# Editing a nanobody against Enhancer of rudimentary homolog

The starting design is a 113-residue nanobody that sets all three CDR loops against a mostly helical face of its target, Enhancer of rudimentary homolog from Naegleria. All structures and outcomes here come from computation, not experiment.

Target: MSKGHSILLVQFEKSAQSRTYFDYESVSEMADGVCKLFERSLKKINSSKSKVQYSVADLHDWIDRLTDITCLTFKDAAYIPHDRDWIKKTVYNHLKKTVEKANKSNNNNN

Starting binder: EVQLVESGGGVVQPGGSLRLSCVASRIDFKYSLLAWYRQTPGNQRDWLATIDYESDTKYADSVKGRFTVSRDNAKNTVYLQMNSLRPEDTALYYCRDLFLGYWGQGTLVTVSS

Backbone model:
């Protein structure tokens, strides 16, 4: 099992049948996966719109509304559990890195 | 609608100091990712500094050690403290919300004797 392999455990609704998991090769891919899950939920609500815009606060509120969410990360031959607050911080930092990378590319492409 | 309003620009002598402010409205300021830029006529806007929600900061090499970015979430305000100012720091200074892409109107800083 590779370092940084991540298992995201999610319960979307009160029903236990809504429990599922996603596995990712890295923490960065897990963070992107959470964003994509939220984006799919927004497209369901706003199906008449071609593009969906949201704030970090909207994403964090959505994470808080999930019945349950936990991330297990592989480190030193074990999976370490992380709670909802850790996931929210991790997704924030992922978005920050994405925006910073995009802005540097624009500046460098004068 | 998101609004960013810069203030604190003015005329200052070389070696002097100024503190710029940017007041944000109609955003979730606590989680915002805020940056300062500057622009001289005929040139693109240059990135200077960024501050995240935990007050972690990054600086362009040209201003590192002279400029300090800070934030006050109670006042929805981000600051740029500019020390040891040089004539080449003369520019129009902007704040920006990096997540949403919004710009302020700018505040003029002139460094001249």
């Amino acid at each position: 099992m590779s370092k940084g392999h991540s298992i995201l455990l999610v319960q979307f609704e009160k029903s236990a049948q809504s429990r599922t998991y996603f596995d990712y090769e890295s923490v960065s891919e897990m963070a992107d996966g959470v964003c994509k899950l939220f984006e799919r939920s927004l497209k369901k609500i706003n199906s008449s719109k071609s593009k969906v815009q949201y704030s970090v606060a909207d994403l964090h509120d959505w994470i808080d509304r999930l019945t349950d969410i936990t991330c297990l990360t592989f480190k030193d031959a074990a999976y370490i559990p992380h709670d909802r607050d850790w996931i929210k911080k991790t997704v924030y930092n992922h978005l920050k890195k994405t925006v910073e990378k995009a802005n540097k590319s624009n500046n460098n492409n004068n | 609608e998101v609004q960013l309003v810069e203030s604190g620009g003015g005329v200052v002598q070389p070696g002097g100091s100024l503190r710029l402010s940017c007041v944000a409205s109609r955003i979730d300021f606590k989680y915002s990712l805020l940056a300062w830029y500057r622009q001289t006529p005929g040139n693109q806007r240059d990135w200077l500094a960024t501050i995240d929600y935990e007050s972690d900061t990054k600086y362009a090499d040209s201003v590192k050690g002279r400029f300090t970015v800070s934030r006050d979430n109670a006042k929805n305000t981000v600051y740029l403290q500019m020390n040891s100012l040089r004539p080449e720091d003369t520019a129009l200074y902007y704040c920006r919300d990096l997540f949403l892409g919004y710009w302020g109107q700018g505040t003029l800083v002139t460094v001249s004797s």

Numbering is sequential along each chain, without an antibody scheme. The binder's Phe99 lies among the target's Val56, Tyr92, Leu95, Lys96 and Val99. The binder's Asp52, Glu54 and Lys58 form salt bridges with the target's Lys96, Lys89 and Glu100, respectively. Each variant is compared with its parent, the best design so far.

## Lysine 58 to asparagine

The binder's Lys58 pairs with the target's Glu100. With asparagine here, predicted binding is unaffected, and the parent stays. Asn58 finds no lasting partner, so the salt bridge seems to contribute little.

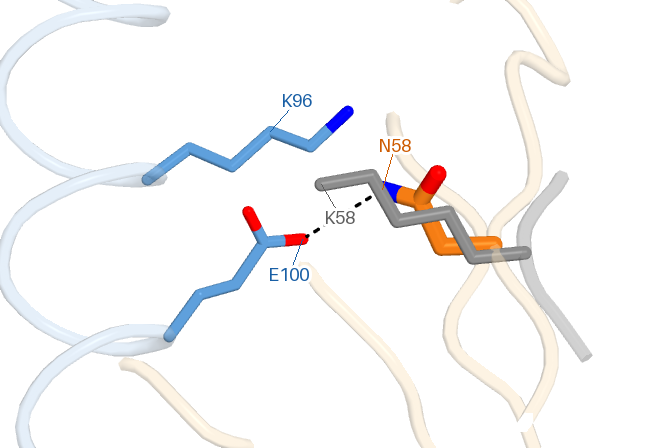
Lysine 58 (gray) to asparagine (orange), with the target's Lys96 and Glu100 (blue). Throughout, dashed lines are the polar contacts of just the one model drawn; the discussion ignores those that don't recur across predictions.

## Aspartate 28 to serine, serine 32 to alanine

In CDR1, Asp28 rests against the target's Ala57, and Ser32 makes a backbone hydrogen bond to the target's Tyr92. The predicted effect of the pair is favorable, and this variant becomes the parent. Ser28 only grazes the target's Ser55 and Ala57, as Ala32 does Tyr92. These contacts do not explain the gain, and neither edit can be credited alone.

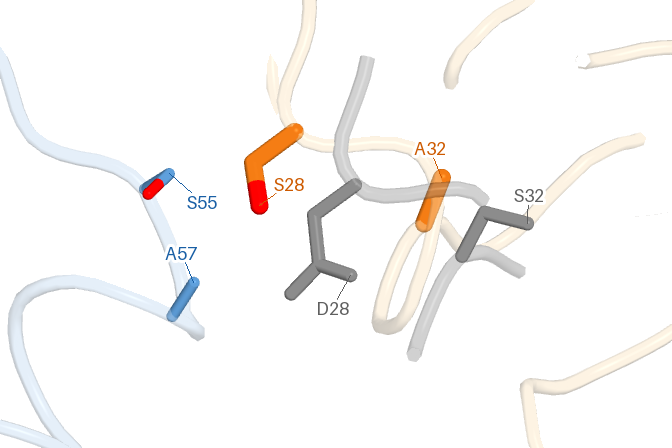
Aspartate 28 to serine and serine 32 to alanine, with the target's Ser55 and Ala57.

## Leucine 100 to glutamine

Leu100 in CDR3 scarcely reaches the target's Tyr54. If we introduce glutamine, we see tighter predicted binding, and the edit is kept. Gln100 hydrogen-bonds to the backbone of Tyr54, an interaction unavailable to leucine's side chain and the likely source of the gain.

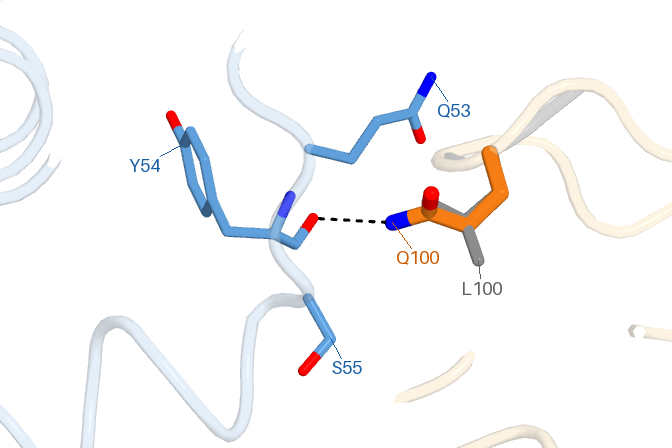
Leucine 100 to glutamine, with the target's Gln53, Tyr54 and Ser55.

## Alanine 32 to aspartate

The binder's Ala32 brushes the target's Tyr92. If you make it aspartate, predicted binding stays put, so alanine remains. Asp32 gains a backbone hydrogen bond to Tyr92, while the binder's Tyr31 and Tyr53 lose theirs and Tyr31 leans on Tyr92 instead. The changes may cancel.

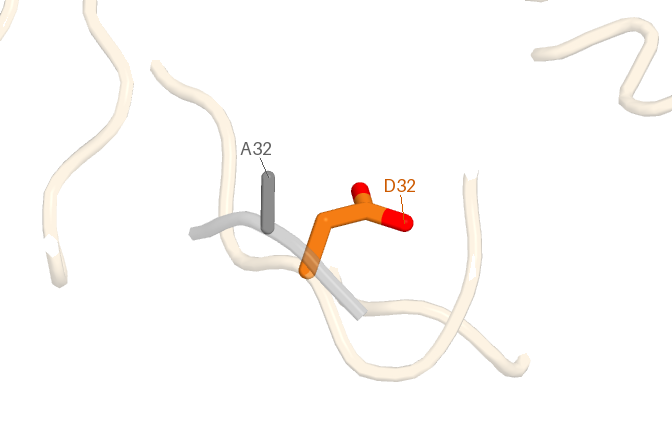
Alanine 32 to aspartate, with no target residue near enough to draw.

## Phenylalanine 99 to valine

Phe99 in CDR3 contacts the target's Val56, Tyr92, Leu95, Lys96 and Val99. Once valine is introduced, the nanobody becomes a far weaker predicted binder, and the edit is dropped. The variant cannot be placed reliably on the target, probably because valine is too small to span this largely nonpolar patch.

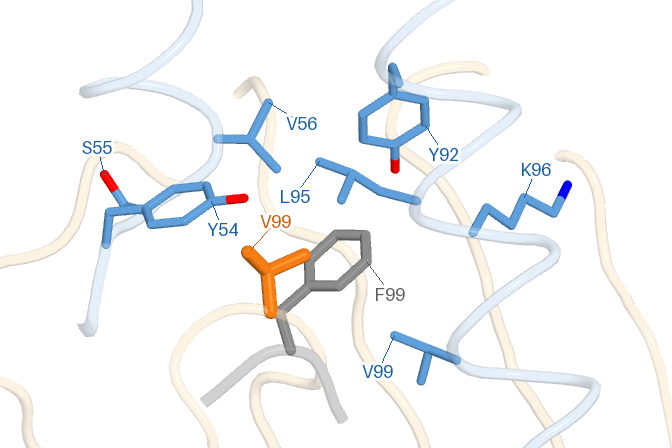
Phenylalanine 99 to valine, with the target's Tyr54, Ser55, Val56, Tyr92, Leu95, Lys96 and Val99.

## Phenylalanine 99 to leucine

With leucine replacing the binder's Phe99 in that same patch, binding is expected to fall sharply relative to the parent, which stands. No dependable binding mode emerges. Hydrophobicity alone appears insufficient without the broad, flat ring.

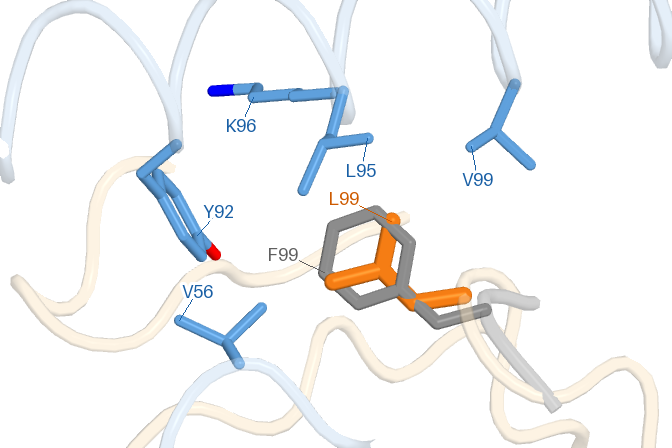
Phenylalanine 99 to leucine, with the target's Val56, Tyr92, Leu95, Lys96 and Val99.

## Phenylalanine 99 to tyrosine

Tyrosine adds a hydroxyl to the ring that the binder sets into this patch. Under this edit, predicted binding is far worse, and Phe99 stays. Placement is again uncertain. The hydroxyl may lack room or a polar partner, so all three substitutions suggest a close fit for phenylalanine.

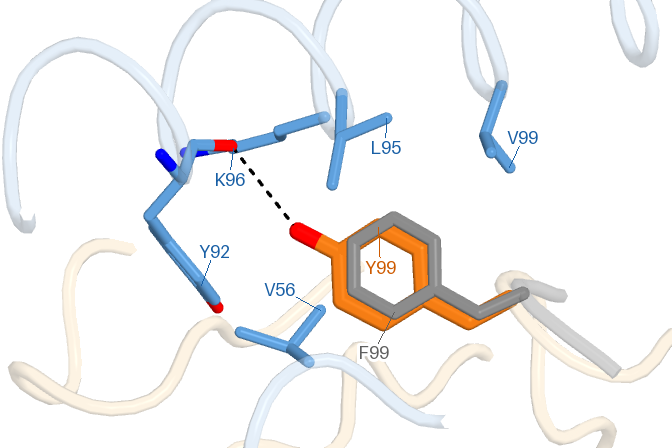
Phenylalanine 99 to tyrosine, with the target's Val56, Tyr92, Leu95, Lys96 and Val99.

## Aspartate 56 to glutamate, lysine 58 to aspartate

In CDR2, Asp56 skims the target's Lys96, and Lys58 bridges to the target's Glu100. The computed effect on binding is neutral, and neither edit is kept. Glu56 remains marginal, Asp58 has no steady partner, and the binder's Arg45 now meets the target's Asn109. The Glu100 bridge again looks dispensable.

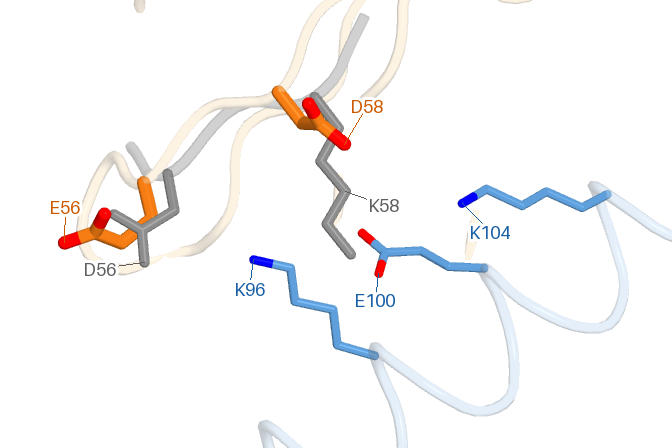
Aspartate 56 to glutamate and lysine 58 to aspartate, with the target's Lys96, Glu100 and Lys104.

## Tyrosine 31 to arginine

Tyr31 in CDR1 lies against the target's Val56, Ala57 and His60, with a backbone hydrogen bond to Tyr92. If we introduce arginine, we see tighter predicted binding, giving a new parent. Arg31 retains the Val56, Ala57 and Tyr92 contacts and hydrogen-bonds to His60. That bond plausibly outweighs both the nearby positive charge of the target's Lys88 and the loss of the backbone bond from the binder's Tyr53 to Tyr92.

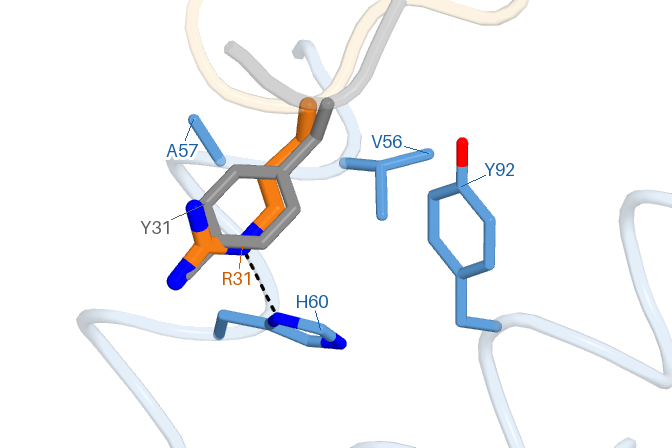
Tyrosine 31 to arginine, with the target's Val56, Ala57, His60 and Tyr92.

## Arginine 31 to tyrosine, lysine 58 to aspartate

The binder's Arg31 and Lys58 engage the target's His60 and Glu100, respectively. If you make both edits, predicted binding goes down, so the parent holds. The His60 hydrogen bond and Glu100 bridge disappear, while the binder's Tyr53 regains its backbone bond. Losing arginine is the likelier cause, since arginine helped on its own and earlier variants at position 58 were neutral.

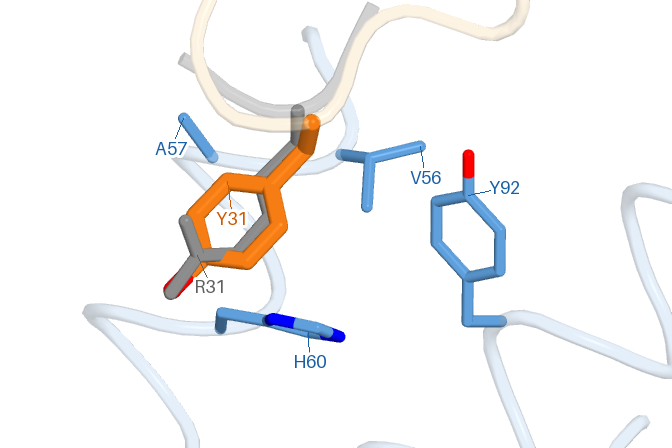
Arginine 31 to tyrosine, with the target's Val56, Ala57, His60 and Tyr92.

## Arginine 31 to proline

Besides its His60 bond, the binder's Arg31 makes a backbone hydrogen bond to the target's Tyr92. Once proline is introduced, the modelled binder becomes far weaker, and arginine is retained. The variant has no trustworthy placement. Proline cannot match arginine's reach, and its constrained backbone may distort CDR1.

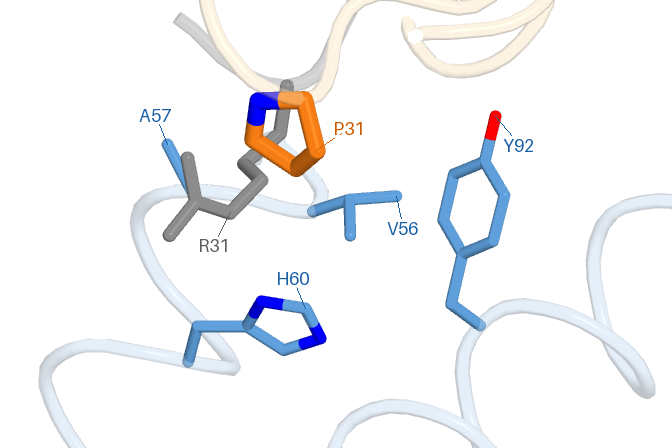
Arginine 31 to proline, with the target's Val56, Ala57, His60 and Tyr92.

## Leucine 33 to glutamine

Leu33 in CDR1 rests on the target's Lys96. With glutamine, binding is expected to drop far below that of the parent, which stays. No clear complex is predicted. Lysine's stem is nonpolar, and a polar amide probably covers it poorly.

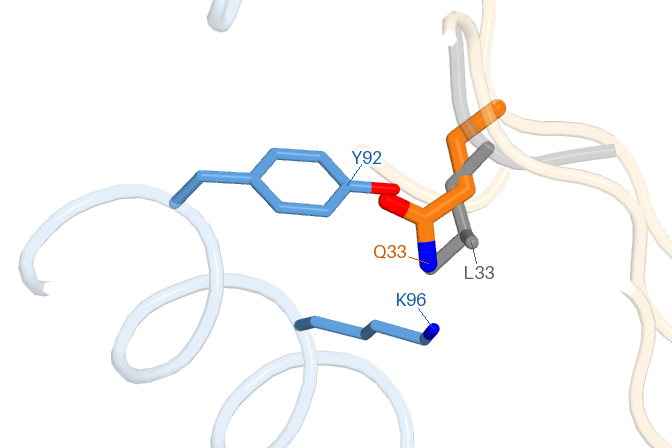
Leucine 33 to glutamine, with the target's Tyr92 and Lys96.

## Aspartate 52 to glutamine

Asp52 in CDR2 touches the target's Tyr92 and forms a salt bridge with Lys96. Under the change to glutamine, predicted binding is far worse, and the edit is discarded. The binder sits differently, with Gln52 against the target's Ala78 and hydrogen-bonded to the backbone of Tyr79. The lost charge pair may have anchored the original orientation.

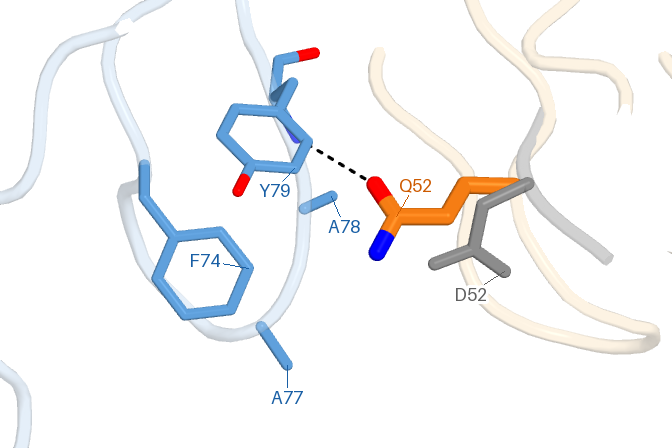
Aspartate 52 to glutamine, with the parent laid onto the new pose beside the target's Phe74, Ala77, Ala78 and Tyr79.

## Tyrosine 102 to arginine

Tyr102 in CDR3 hydrogen-bonds to the target's Gln53. Arginine's predicted effect is neutral, leaving the parent unchanged. Arg102 makes no persistent contact, while the binder's Ala32 gains a backbone bond to the target's Tyr92. The Gln53 bond appears minor or is compensated for.

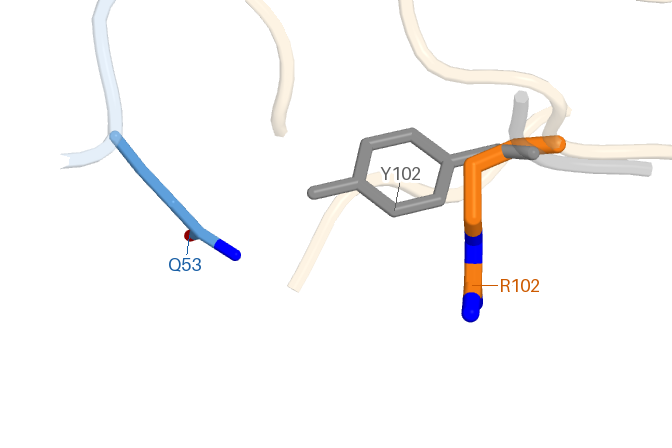
Tyrosine 102 to arginine, with the target's Gln53.

## Leucine 33 to phenylalanine

The binder's Leu33 contacts the target's Lys96. If we introduce phenylalanine, we see steady predicted binding, and leucine stays. Phe33 also reaches the target's Val99 and Glu100, and the binder's Ala32 and Tyr53 gain backbone bonds to Tyr92. A larger nonpolar group seems tolerated, although the extra contacts bring no clear benefit.

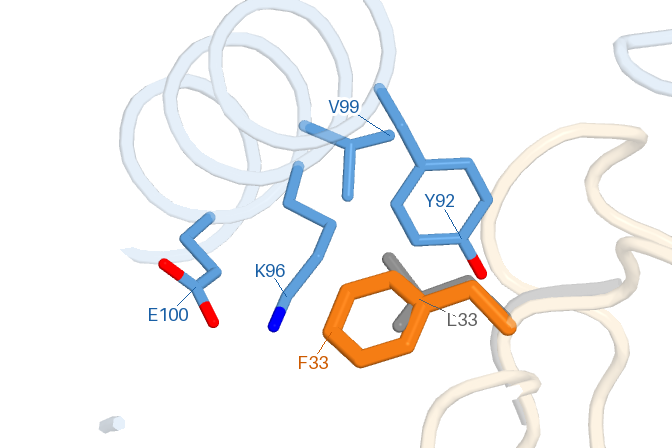
Leucine 33 to phenylalanine, with the target's Tyr92, Lys96, Val99 and Glu100.

## Tyrosine 53 to valine

Tyr53 in CDR2 leans on the target's Tyr92. If you make it valine, predicted binding goes down, and the edit is set aside. Val53 still touches Tyr92, both it and the binder's Ala32 gain backbone bonds there, and the binder's Arg31 is no longer near the target's Lys88. These changes do not explain the loss, though the aromatic ring's larger surface may matter.

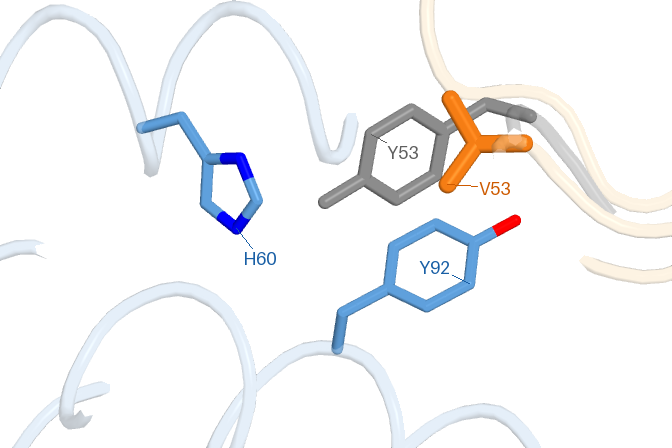
Tyrosine 53 to valine, with the target's His60 and Tyr92.

## Leucine 33 to valine, tyrosine 53 to tryptophan

The binder's Leu33 and Tyr53 meet the target's Lys96 and Tyr92, respectively. Once both edits are introduced, the nanobody becomes a far weaker predicted binder, and neither is kept. Its position is unresolved. Valine may be too short or tryptophan too bulky, but the effects cannot be separated.

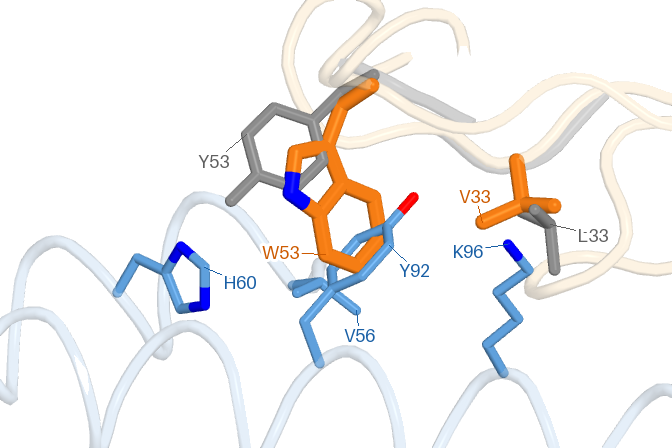
Leucine 33 to valine and tyrosine 53 to tryptophan, laid onto the parent's pose, with the target's Val56, His60, Tyr92 and Lys96.

## Leucine 98 to tyrosine

Leu98 in CDR3 sits against the target's Val99. With tyrosine, binding is expected to decrease steeply relative to the parent, which is retained. Tyr98 still meets Val99, and the binder's Leu33, Arg45 and Asp46 gain contacts with the target's Val99, Asn106 and Asn110, respectively. However, the binder's Arg31 loses its backbone bond to Tyr92, and its Phe99 leaves Lys96. The bulkier ring may disturb these more valuable contacts.

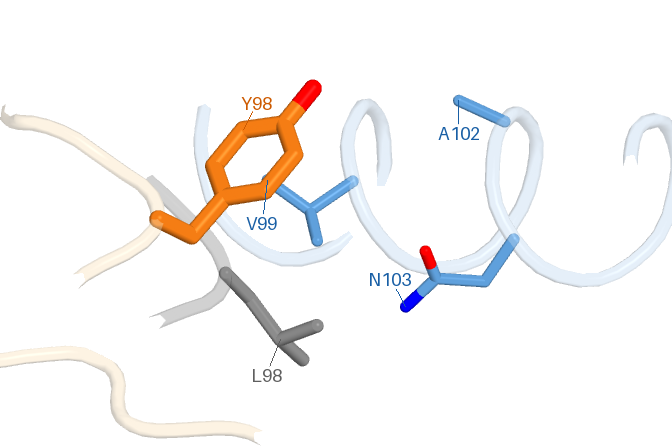
Leucine 98 to tyrosine, with the target's Val99, Ala102 and Asn103.

## The resulting design

The best design carries aspartate 28 to serine, tyrosine 31 to arginine, serine 32 to alanine and leucine 100 to glutamine. It is predicted to bind far better than the start, with moderate confidence in the modelled interface.

Final binder: EVQLVESGGGVVQPGGSLRLSCVASRISFKRALLAWYRQTPGNQRDWLATIDYESDTKYADSVKGRFTVSRDNAKNTVYLQMNSLRPEDTALYYCRDLFQGYWGQGTLVTVSS

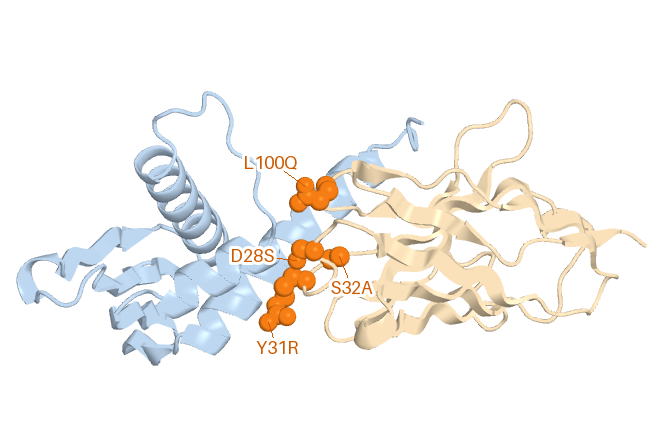
The final complex, with the target pale blue, the binder pale orange and the changed side chains as orange spheres.

## What this target wants

The predictions favor a binder built around the target's Tyr92, Lys96 and Val99. On the binder, they favor phenylalanine at 99, leucine at 98, a sizeable nonpolar side chain at 33, aspartate at 52 and tyrosine at 53. Around this core, they reward arginine at 31 and glutamine at 100, which hydrogen-bond to the target's His60 and Tyr54 backbone, and serine at 28 together with alanine at 32.

Binder positions 56, 58 and 102 tolerate the edits tried. The predictions disfavor even close substitutes for Phe99, proline at 31, glutamine at 33 or 52, valine at 53 and tyrosine at 98. Extra contacts at the edge appear not to make up for a disturbed core.